A phenylalanine near the N terminus of the target, an ArsR-family transcriptional regulator from Bacillota, lies where two helices of the binder meet a largely hydrophobic surface. The binder is a 63-residue miniprotein. All structures and binding outcomes here come from computer prediction, and none has been measured.

Target sequence: MDIRELADVFKVLGDPTRLQILTLLNVRDCCVCELVPLFGISQPAVSKHLARLRTVRLVTETRRGQWVFYSINRERLKEVVAAIDPLPGLSGPLKELANRGPAPMCSAEPATGTPAAGTPTAVIKGEVR

Starting binder sequence: SDDDDEFIAFTDQAAEEARQNGYDDLEDLFDALDDGTITSTPSLTIILRYAGRSKSFLRKILS

Predicted starting complex, target first:
Amino acid sequence: MDIRELADVFKVLGDPTRLQILTLLNVRDCCVCELVPLFGISQPAVSKHLARLRTVRLVTETRRGQWVFYSINRERLKEVVAAIDPLPGLSGPLKELANRGPAPMCSAEPATGTPAAGTPTAVIKGEVR
Amino acid sequence: SDDDDEFIAFTDQAAEEARQNGYDDLEDLFDALDDGTITSTPSLTIILRYAGRSKSFLRKILS
């Protein structure tokens, strides 16, 4: 699993509703209709969350007659846990960050490097959000 | 469990910290991770903390 795949998983996990869905599916497999009453959102919104979880393969879909059940993909969860430790695309940056430590400002990075770069929300050099 | 609730609350806190560092939400932060455009120590710190906490959450589901 590379950093791109792992970042996709983090994007999907970065939502409290999707985390709650995972904890509920850990209790037992569910269809959408069982999940909807537990949240204050619409059935299409729950289905969208499940689609996001399925896209990164954290859940699987099984048809049983006219019903669609969702289950935790435990094999995928094992893959994700193994990939988190270590983070493959960040080994260099993480080692550099760890080596910096809480150093005094006078021993900081190259001369012009400041933590805030001088702007609170925008880059002066022509990138504005 | 209480550990699950803690990670859900931490996810909300991490999203707020991401906004304070110029990202719309955690998804935007992780897009920048994917693109290799993370340059600030606070943003890397958010990613590291989230990775550690998400690992614990997923391991608990597996247990």
């Amino acid at each position: 699993m590379d950093i791109r795949e792992l970042a996709d998983v983090f994007k999907v996990l970065g939502d409290p509703t999707r985390l709650q869905i995972l904890t509920l599916l850990n209790v037992r497999d569910c269809c959408v209709c069982e999940l909807v009453p537990l949240f204050g959102i619409s059935q299409p919104a729950v289905s969208k969350h499940l689609a996001r979880l399925r896209t990164v393969r954290l859940v699987t879909e099984t048809r049983r007659g006219q019903w669609v059940f969702y289950s935790i993909n435990r094999e995928r969860l094992k893959e994700v846990v193994a990939a988190i430790d270590p983070l493959p695309g960040l080994s260099g940056p993480l080692k550099e960050l760890a080596n910096r430590g809480p150093a005094p400002m006078c021993s900081a990075e190259p001369a012009t490097g400041t933590p805030a770069a001088g702007t609170p929300t925008a880059v002066i050099k022509g990138e504005v959000r | 469990s209480d550990d699950d609730d803690e990670f859900i609350a931490f996810t909300d806190q991490a999203a707020e910290e991401a906004r304070q560092n110029g990202y719309d939400d955690l998804e935007d932060l992780f897009d920048a991770l994917d693109d290799g455009t993370i340059t600030s120590t606070p943003s890397l710190t958010i990613i590291l903390r989230y990775a550690g906490r998400s690992k614990s959450f997923l391991r608990k589901i597996l247990s």

That phenylalanine is the target's Phe10, which is touched by the binder's Phe30, Tyr50 and Ala51. The binder's first helix lies near target Pro16 and Leu19, its second faces Arg4 and Lys11, and its third extends to Leu77 and Val81. Each trial makes one replacement in the running best, initially the starting design, and is compared with it.

Trial 1 tests p.Glu27Asp in the binder's second helix, where the glutamate rests against target Lys11 and forms a salt bridge with Arg52. Computed binding goes down. The aspartate only grazes Lys11, and the bridge disappears. It keeps the charge but is one methylene shorter, and the lost reach may matter in this version of the interface.

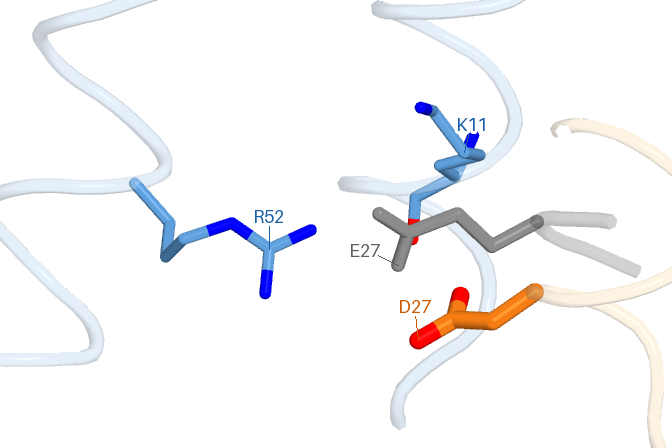
The p.Glu27Asp replacement beside target Lys11 and Arg52, with the old side chain gray, the new one orange and target residues blue. In every panel, a dashed line is a polar contact in that particular model; the text goes by what most predictions agree on, which may be fewer bonds.

Trial 2 makes p.Asp31Leu one turn along, at an aspartate that lies against target Lys11 and pairs with its charge. This is expected to hurt. The leucine meets target Arg4 and Ala7 instead, and the binder shifts, losing contacts with target Gly14, Pro16 and Leu19, although its Glu27 now bridges to Lys11. A purely hydrocarbon side chain probably suits this polar spot poorly.

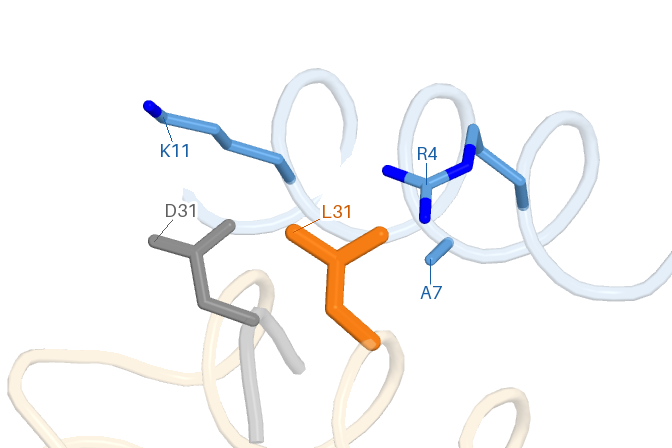
The p.Asp31Leu replacement with target Arg4, Ala7 and Lys11.

In trial 3, p.Gly22Trp alters a binder loop glycine that has no persistent contact with the target. The variant ranks far lower and cannot be placed on the target reliably. Contacts do not explain this, but glycine allows backbone angles that other residues resist, and the loop may need them.

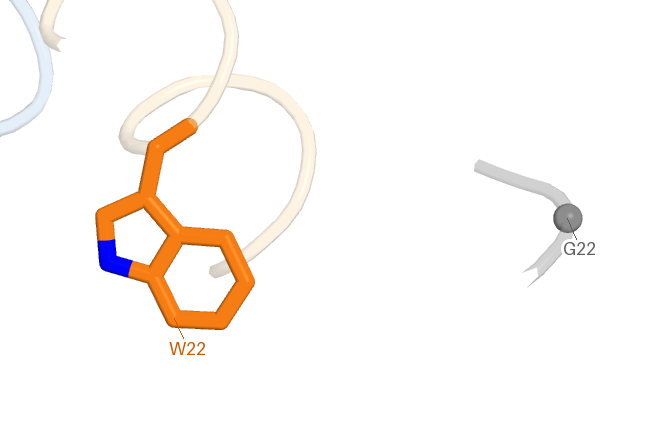
The p.Gly22Trp variant laid onto the earlier pose, with no target residue close enough to draw.

Trial 4 tries p.Gly22Glu at the same glycine, away from the interface. Computed binding falls sharply, again without a dependable binding mode. That an aromatic and an acidic side chain fare alike suggests that the loop relies on glycine itself, perhaps to position the neighboring helices.

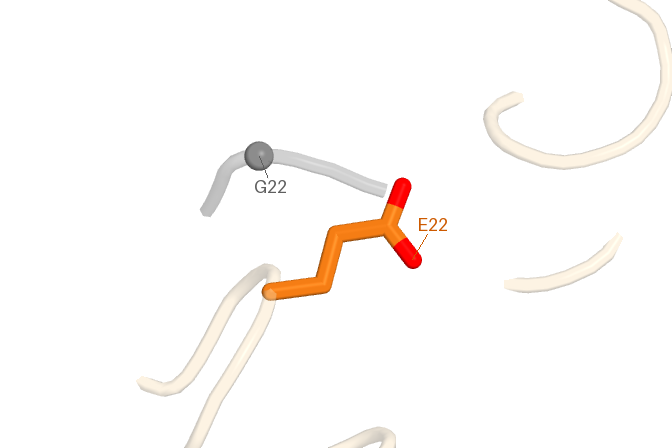
The p.Gly22Glu variant laid onto the earlier pose, with no target residue near enough to show.

Trial 5 introduces p.Ala51Glu in the binder's third helix, where the alanine's methyl group touches target Phe10 and Leu87. The replacement is predicted to diminish binding greatly, and no convincing complex emerges. Glutamate is probably too large for the space, and its charge would lie among nonpolar groups.

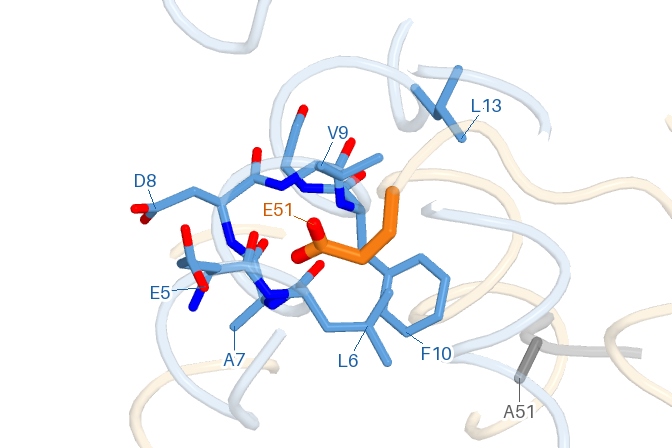
The p.Ala51Glu variant laid onto the earlier pose, with target residues including Ala7, Phe10, Lys11 and Leu13.

Trial 6 applies p.Leu58His farther along that helix, at a leucine nestled against target Leu77, Val80 and Val81. It is expected to hurt badly, and the binder's placement becomes uncertain. A flat, polar imidazole is likely a poor substitute for leucine on this aliphatic patch.

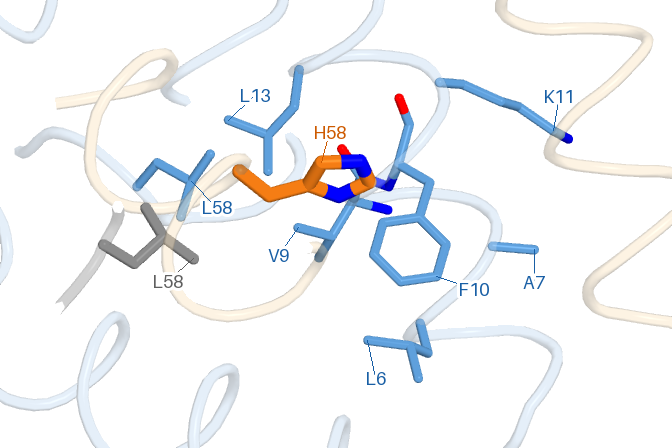
The p.Leu58His variant laid onto the earlier pose, with target residues including Leu6, Val9, Phe10 and Leu13.

Trial 7 examines p.Asp34Ala in the binder's second helix. The aspartate forms a salt bridge with target Arg4 but also sits near the like charge of target Asp8. Computed binding goes up, and the variant becomes the running best. Alanine still touches Arg4, while the binder's Leu44 gains contact with target Leu90. Relief of repulsion, perhaps aided by alanine's preference for helices, seems to outweigh the lost bridge.

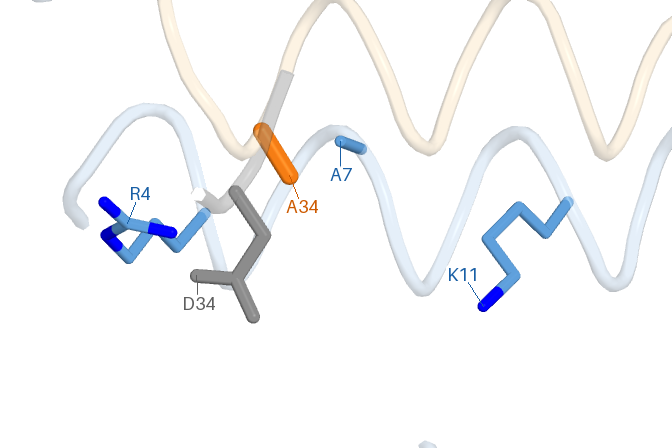
The p.Asp34Ala replacement with target Arg4, Ala7 and Lys11.

Trial 8 makes p.Leu44Tyr in the binder's third helix, where the leucine meets target Leu90, Leu94 and Leu97. The ranking barely moves, and the leucine stays. Tyrosine keeps Leu90 and exchanges the other leucines for target Pro93, apparently trading one nonpolar contact surface for a comparable one.

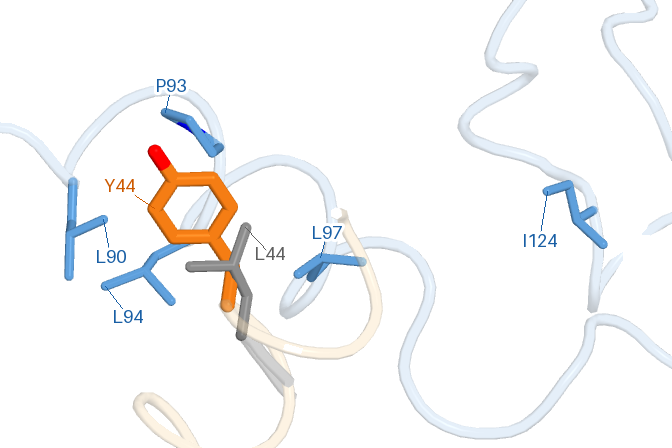
The p.Leu44Tyr replacement with target Leu90, Pro93, Leu94, Leu97 and Ile124.

Trial 9 tests p.Leu33Ile in the binder's second helix, at a leucine that touches target Ile3 and Ala7 in the running best. The variant ranks lower. Isoleucine retains only Ile3, and the binder's Leu44 loses target Leu90, though its Ile61 picks up target Ile72. Branching close to the backbone probably leaves isoleucine less able to reach across this surface.

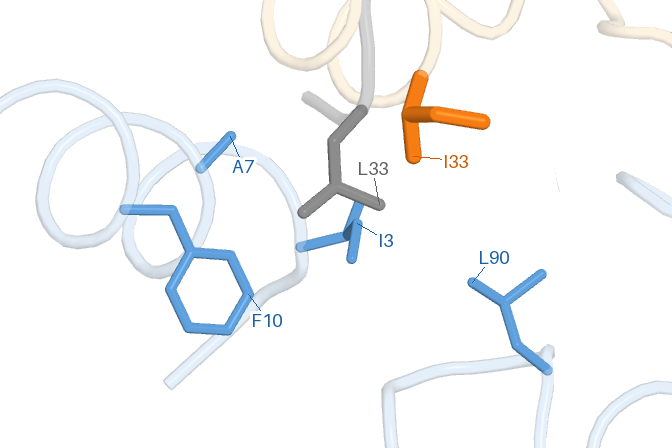
The p.Leu33Ile replacement with target Ile3, Ala7, Phe10 and Leu90.

In trial 10, p.Leu26Pro changes a leucine early in the binder's second helix that covers target Gly14. Computed binding drops steeply. Proline makes no lasting target contact, the binder moves, and its first helix loses contacts with target Leu19, Gln20 and Thr23. Proline lacks both leucine's reach and a backbone amide hydrogen, so it may distort the helix as well as uncover Gly14.

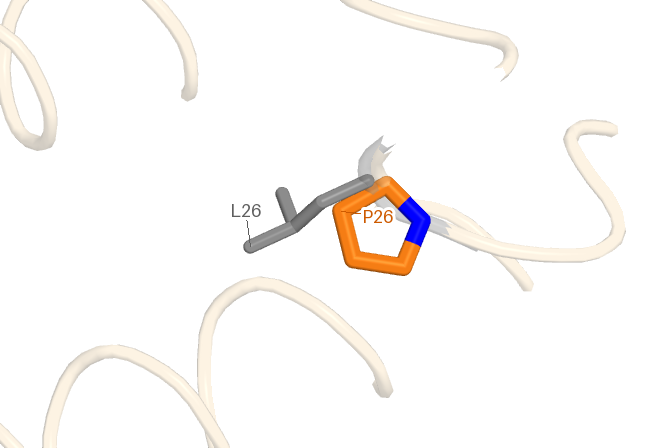
The p.Leu26Pro replacement with the old binder laid onto the new pose and no target residue close enough to draw.

Trial 11 tries p.Ala51Lys at the binder alanine facing target Phe10 and Leu87. This is expected to hurt severely, and it yields no trustworthy arrangement of the two proteins. Since positive and negative side chains have similar effects here, bulk or charge burial is a likelier cause than the sign of the charge.

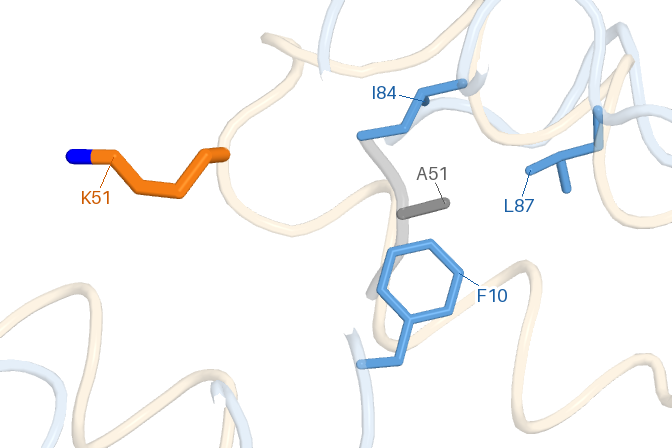
The p.Ala51Lys variant laid onto the earlier pose, with target Phe10, Ile84 and Leu87.

Trial 12 makes p.Tyr50Phe in the binder's third helix. The tyrosine lies against target Phe10 and Leu13 and hydrogen-bonds to the backbone of Leu13 and Gly14. The replacement is predicted to boost binding greatly and joins p.Asp34Ala in the running best. Phenylalanine gives up the hydrogen bonds but sits against Phe10, Leu13 and Gly14. Elsewhere, contact with target Ile72 appears, while some with Lys11, Thr23 and Leu90 fade. The hydroxyl may have cost more to strip of water than its bonds repaid, or kept the ring from settling closely.

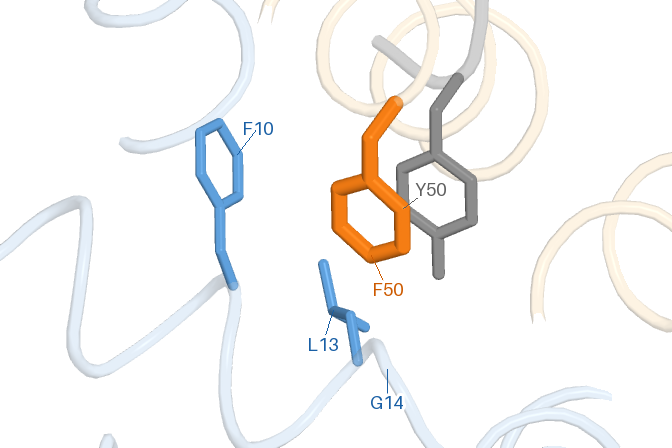
The p.Tyr50Phe replacement with target Phe10, Leu13 and Gly14.

Trial 13 introduces p.Ala51Tyr next door, where the binder's alanine still meets target Phe10 and Leu87. The variant ranks much lower. Tyrosine touches the same residues, and the binder's Ser54 gains Phe10, but its Leu33 loses target Ala7 and its Ile61 loses target Ile72. The large ring probably props the surfaces apart, which points to size as a problem even without charge.

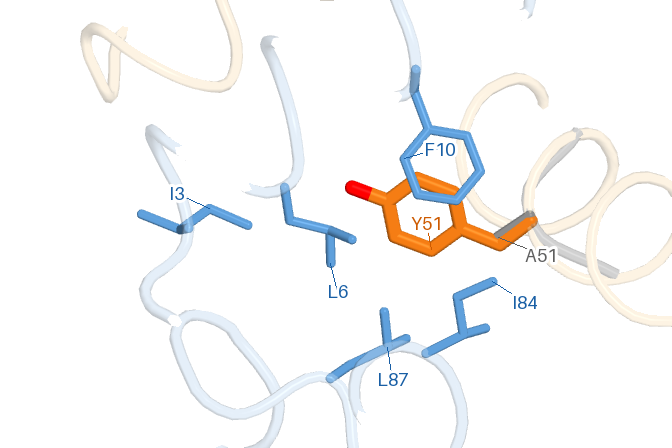
The p.Ala51Tyr replacement with the old binder laid onto the new pose, showing target Ile3, Leu6, Phe10, Ile84 and Leu87.

Trial 14 tests p.Ile61Met near the binder's C terminus. The isoleucine contacts target Asn26, Ile72 and Leu77, and makes a backbone hydrogen bond with Arg74. Computed binding is essentially unchanged, so isoleucine is retained. Methionine preserves these interactions and adds target Leu22, suggesting that either hydrophobic side chain fills the site adequately.

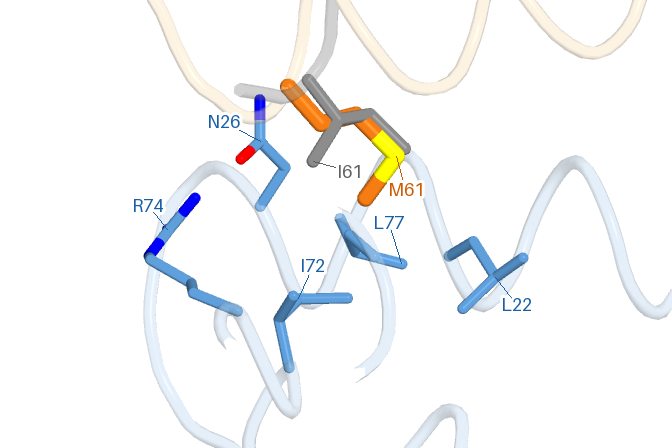
The p.Ile61Met replacement with target Leu22, Asn26, Ile72, Arg74 and Leu77.

Trial 15 applies p.Leu33Trp to the binder leucine that touches target Ile3 and Ala7. It is expected to help and is carried into the running best. Tryptophan keeps those partners and extends to target Leu6, Phe10 and Leu87, although the binder's Leu44 loses target Leu97. The broad indole likely covers hydrophobic surface that leucine leaves open, consistent with the poorer result for the shorter reach of isoleucine.

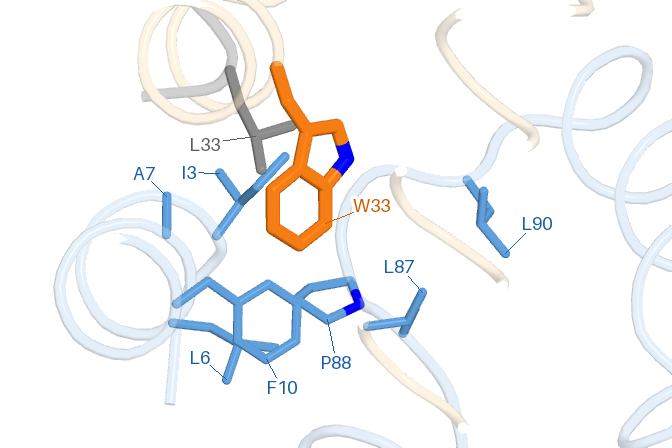
The p.Leu33Trp replacement with target Ile3, Leu6, Ala7, Phe10, Leu87, Pro88 and Leu90.

Trial 16 makes p.Ala51Ile, again at the binder's methyl group beside target Phe10 and Leu87. Computed binding goes down by a wide margin. Isoleucine adds contact with target Ile84, but the binder's Trp33 loses Phe10 and Leu87. Even a nonpolar side chain appears to crowd this site, and excess size is the simplest explanation for all the replacements tried here.

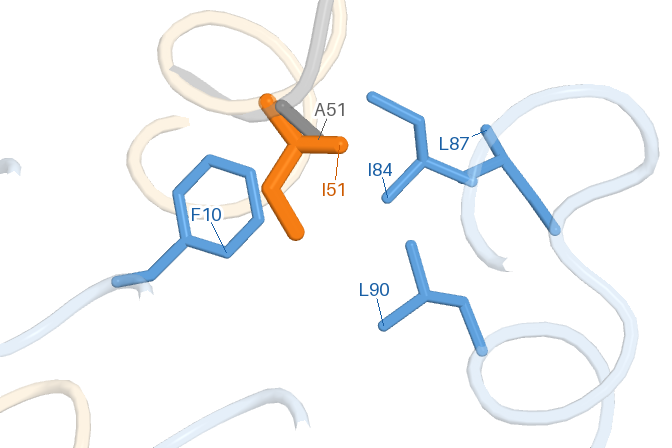
The p.Ala51Ile replacement with the old binder laid onto the new pose, showing target Phe10, Ile84, Leu87 and Leu90.

Trial 17 examines p.Phe7Met in the binder's first helix, where the ring rests on target Leu19. The variant ranks about level with the running best and is not adopted. Methionine also touches Leu19, so this contact seems to call for nonpolar bulk without requiring an aromatic ring.

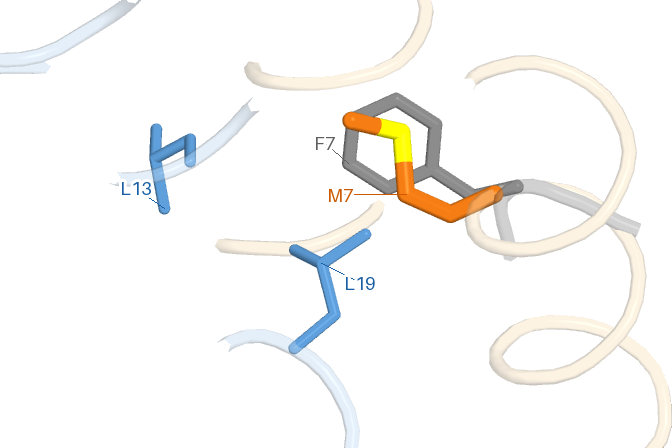
The p.Phe7Met replacement with target Leu13 and Leu19.

Trial 18 repeats p.Glu27Asp in the current binder, whose glutamate lies against target Lys11 and forms salt bridges with Arg18 and Arg52. This time computed binding holds steady, and the glutamate stays. Aspartate keeps the Lys11 contact but loses the bridges, and the binder's Ile8 loses target Gln20. The contrast with trial 1 may mean that better hydrophobic packing has made the bridges less important, or that aspartate now sits more snugly against Lys11.

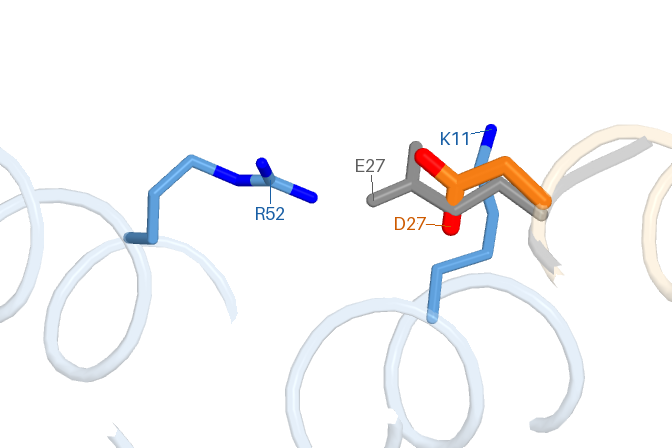
The p.Glu27Asp replacement with the old binder laid onto the new pose, showing target Lys11 and Arg52.

Trial 19 tests p.Asp31Ser at the binder aspartate that pairs with target Lys11 while lying close to the like charge of target Asp8. It is expected neither to help nor to hurt, and the running best stands. Serine hydrogen-bonds to Lys11 and removes the repulsion, while contacts with target Gln20 and Thr23 lapse elsewhere. These effects plausibly cancel, and unlike leucine, serine still offers the lysine a polar partner.

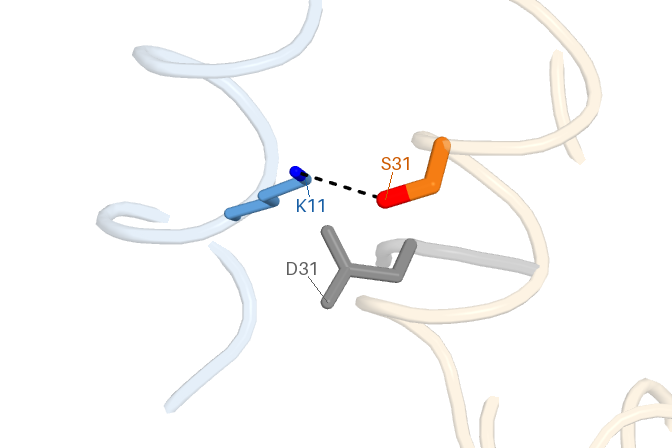
The p.Asp31Ser replacement with target Lys11.

The best design overall is the one from trial 15, combining p.Leu33Trp, p.Asp34Ala and p.Tyr50Phe. It ranks far higher than the starting design, and its interface is predicted with confidence.

Final binder sequence: SDDDDEFIAFTDQAAEEARQNGYDDLEDLFDAWADGTITSTPSLTIILRFAGRSKSFLRKILS

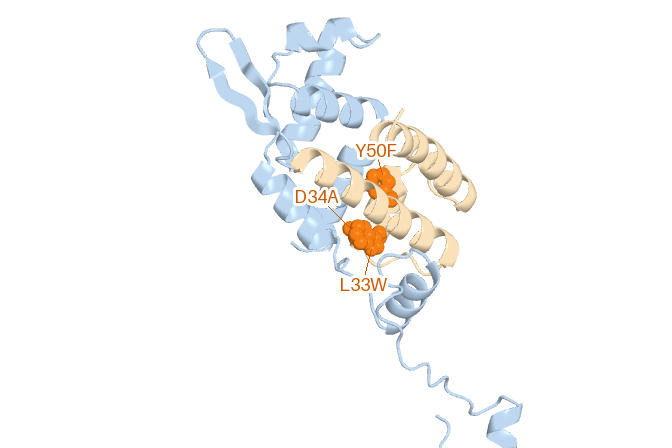
The whole final complex, with the target pale blue, the binder pale orange and side chains that differ from the start as orange spheres.

The predictions favor a binder that encloses target Phe10 with closely fitted nonpolar side chains. Alongside the binder's Phe30, this means phenylalanine rather than tyrosine at position 50, a broad tryptophan at 33 reaching from target Ile3 to Leu87, and a small alanine at 51. They also favor leucine at binder position 58 against target Leu77, Val80 and Val81, and leucine at 26 over target Gly14. Binder positions 7, 44 and 61 are more permissive, each accepting the alternative hydrophobic or aromatic residue tried.

At the charged edge, the predictions favor alanine over aspartate at binder position 34, near target Asp8, and a polar partner for target Lys11 at position 31. Glutamate is the safer choice at binder position 27, although its salt bridges appear dispensable in the final design. The binder changes to avoid are added bulk or charge at 51, histidine at 58, proline at 26, isoleucine at 33, leucine at 31 and loss of the loop glycine at 22.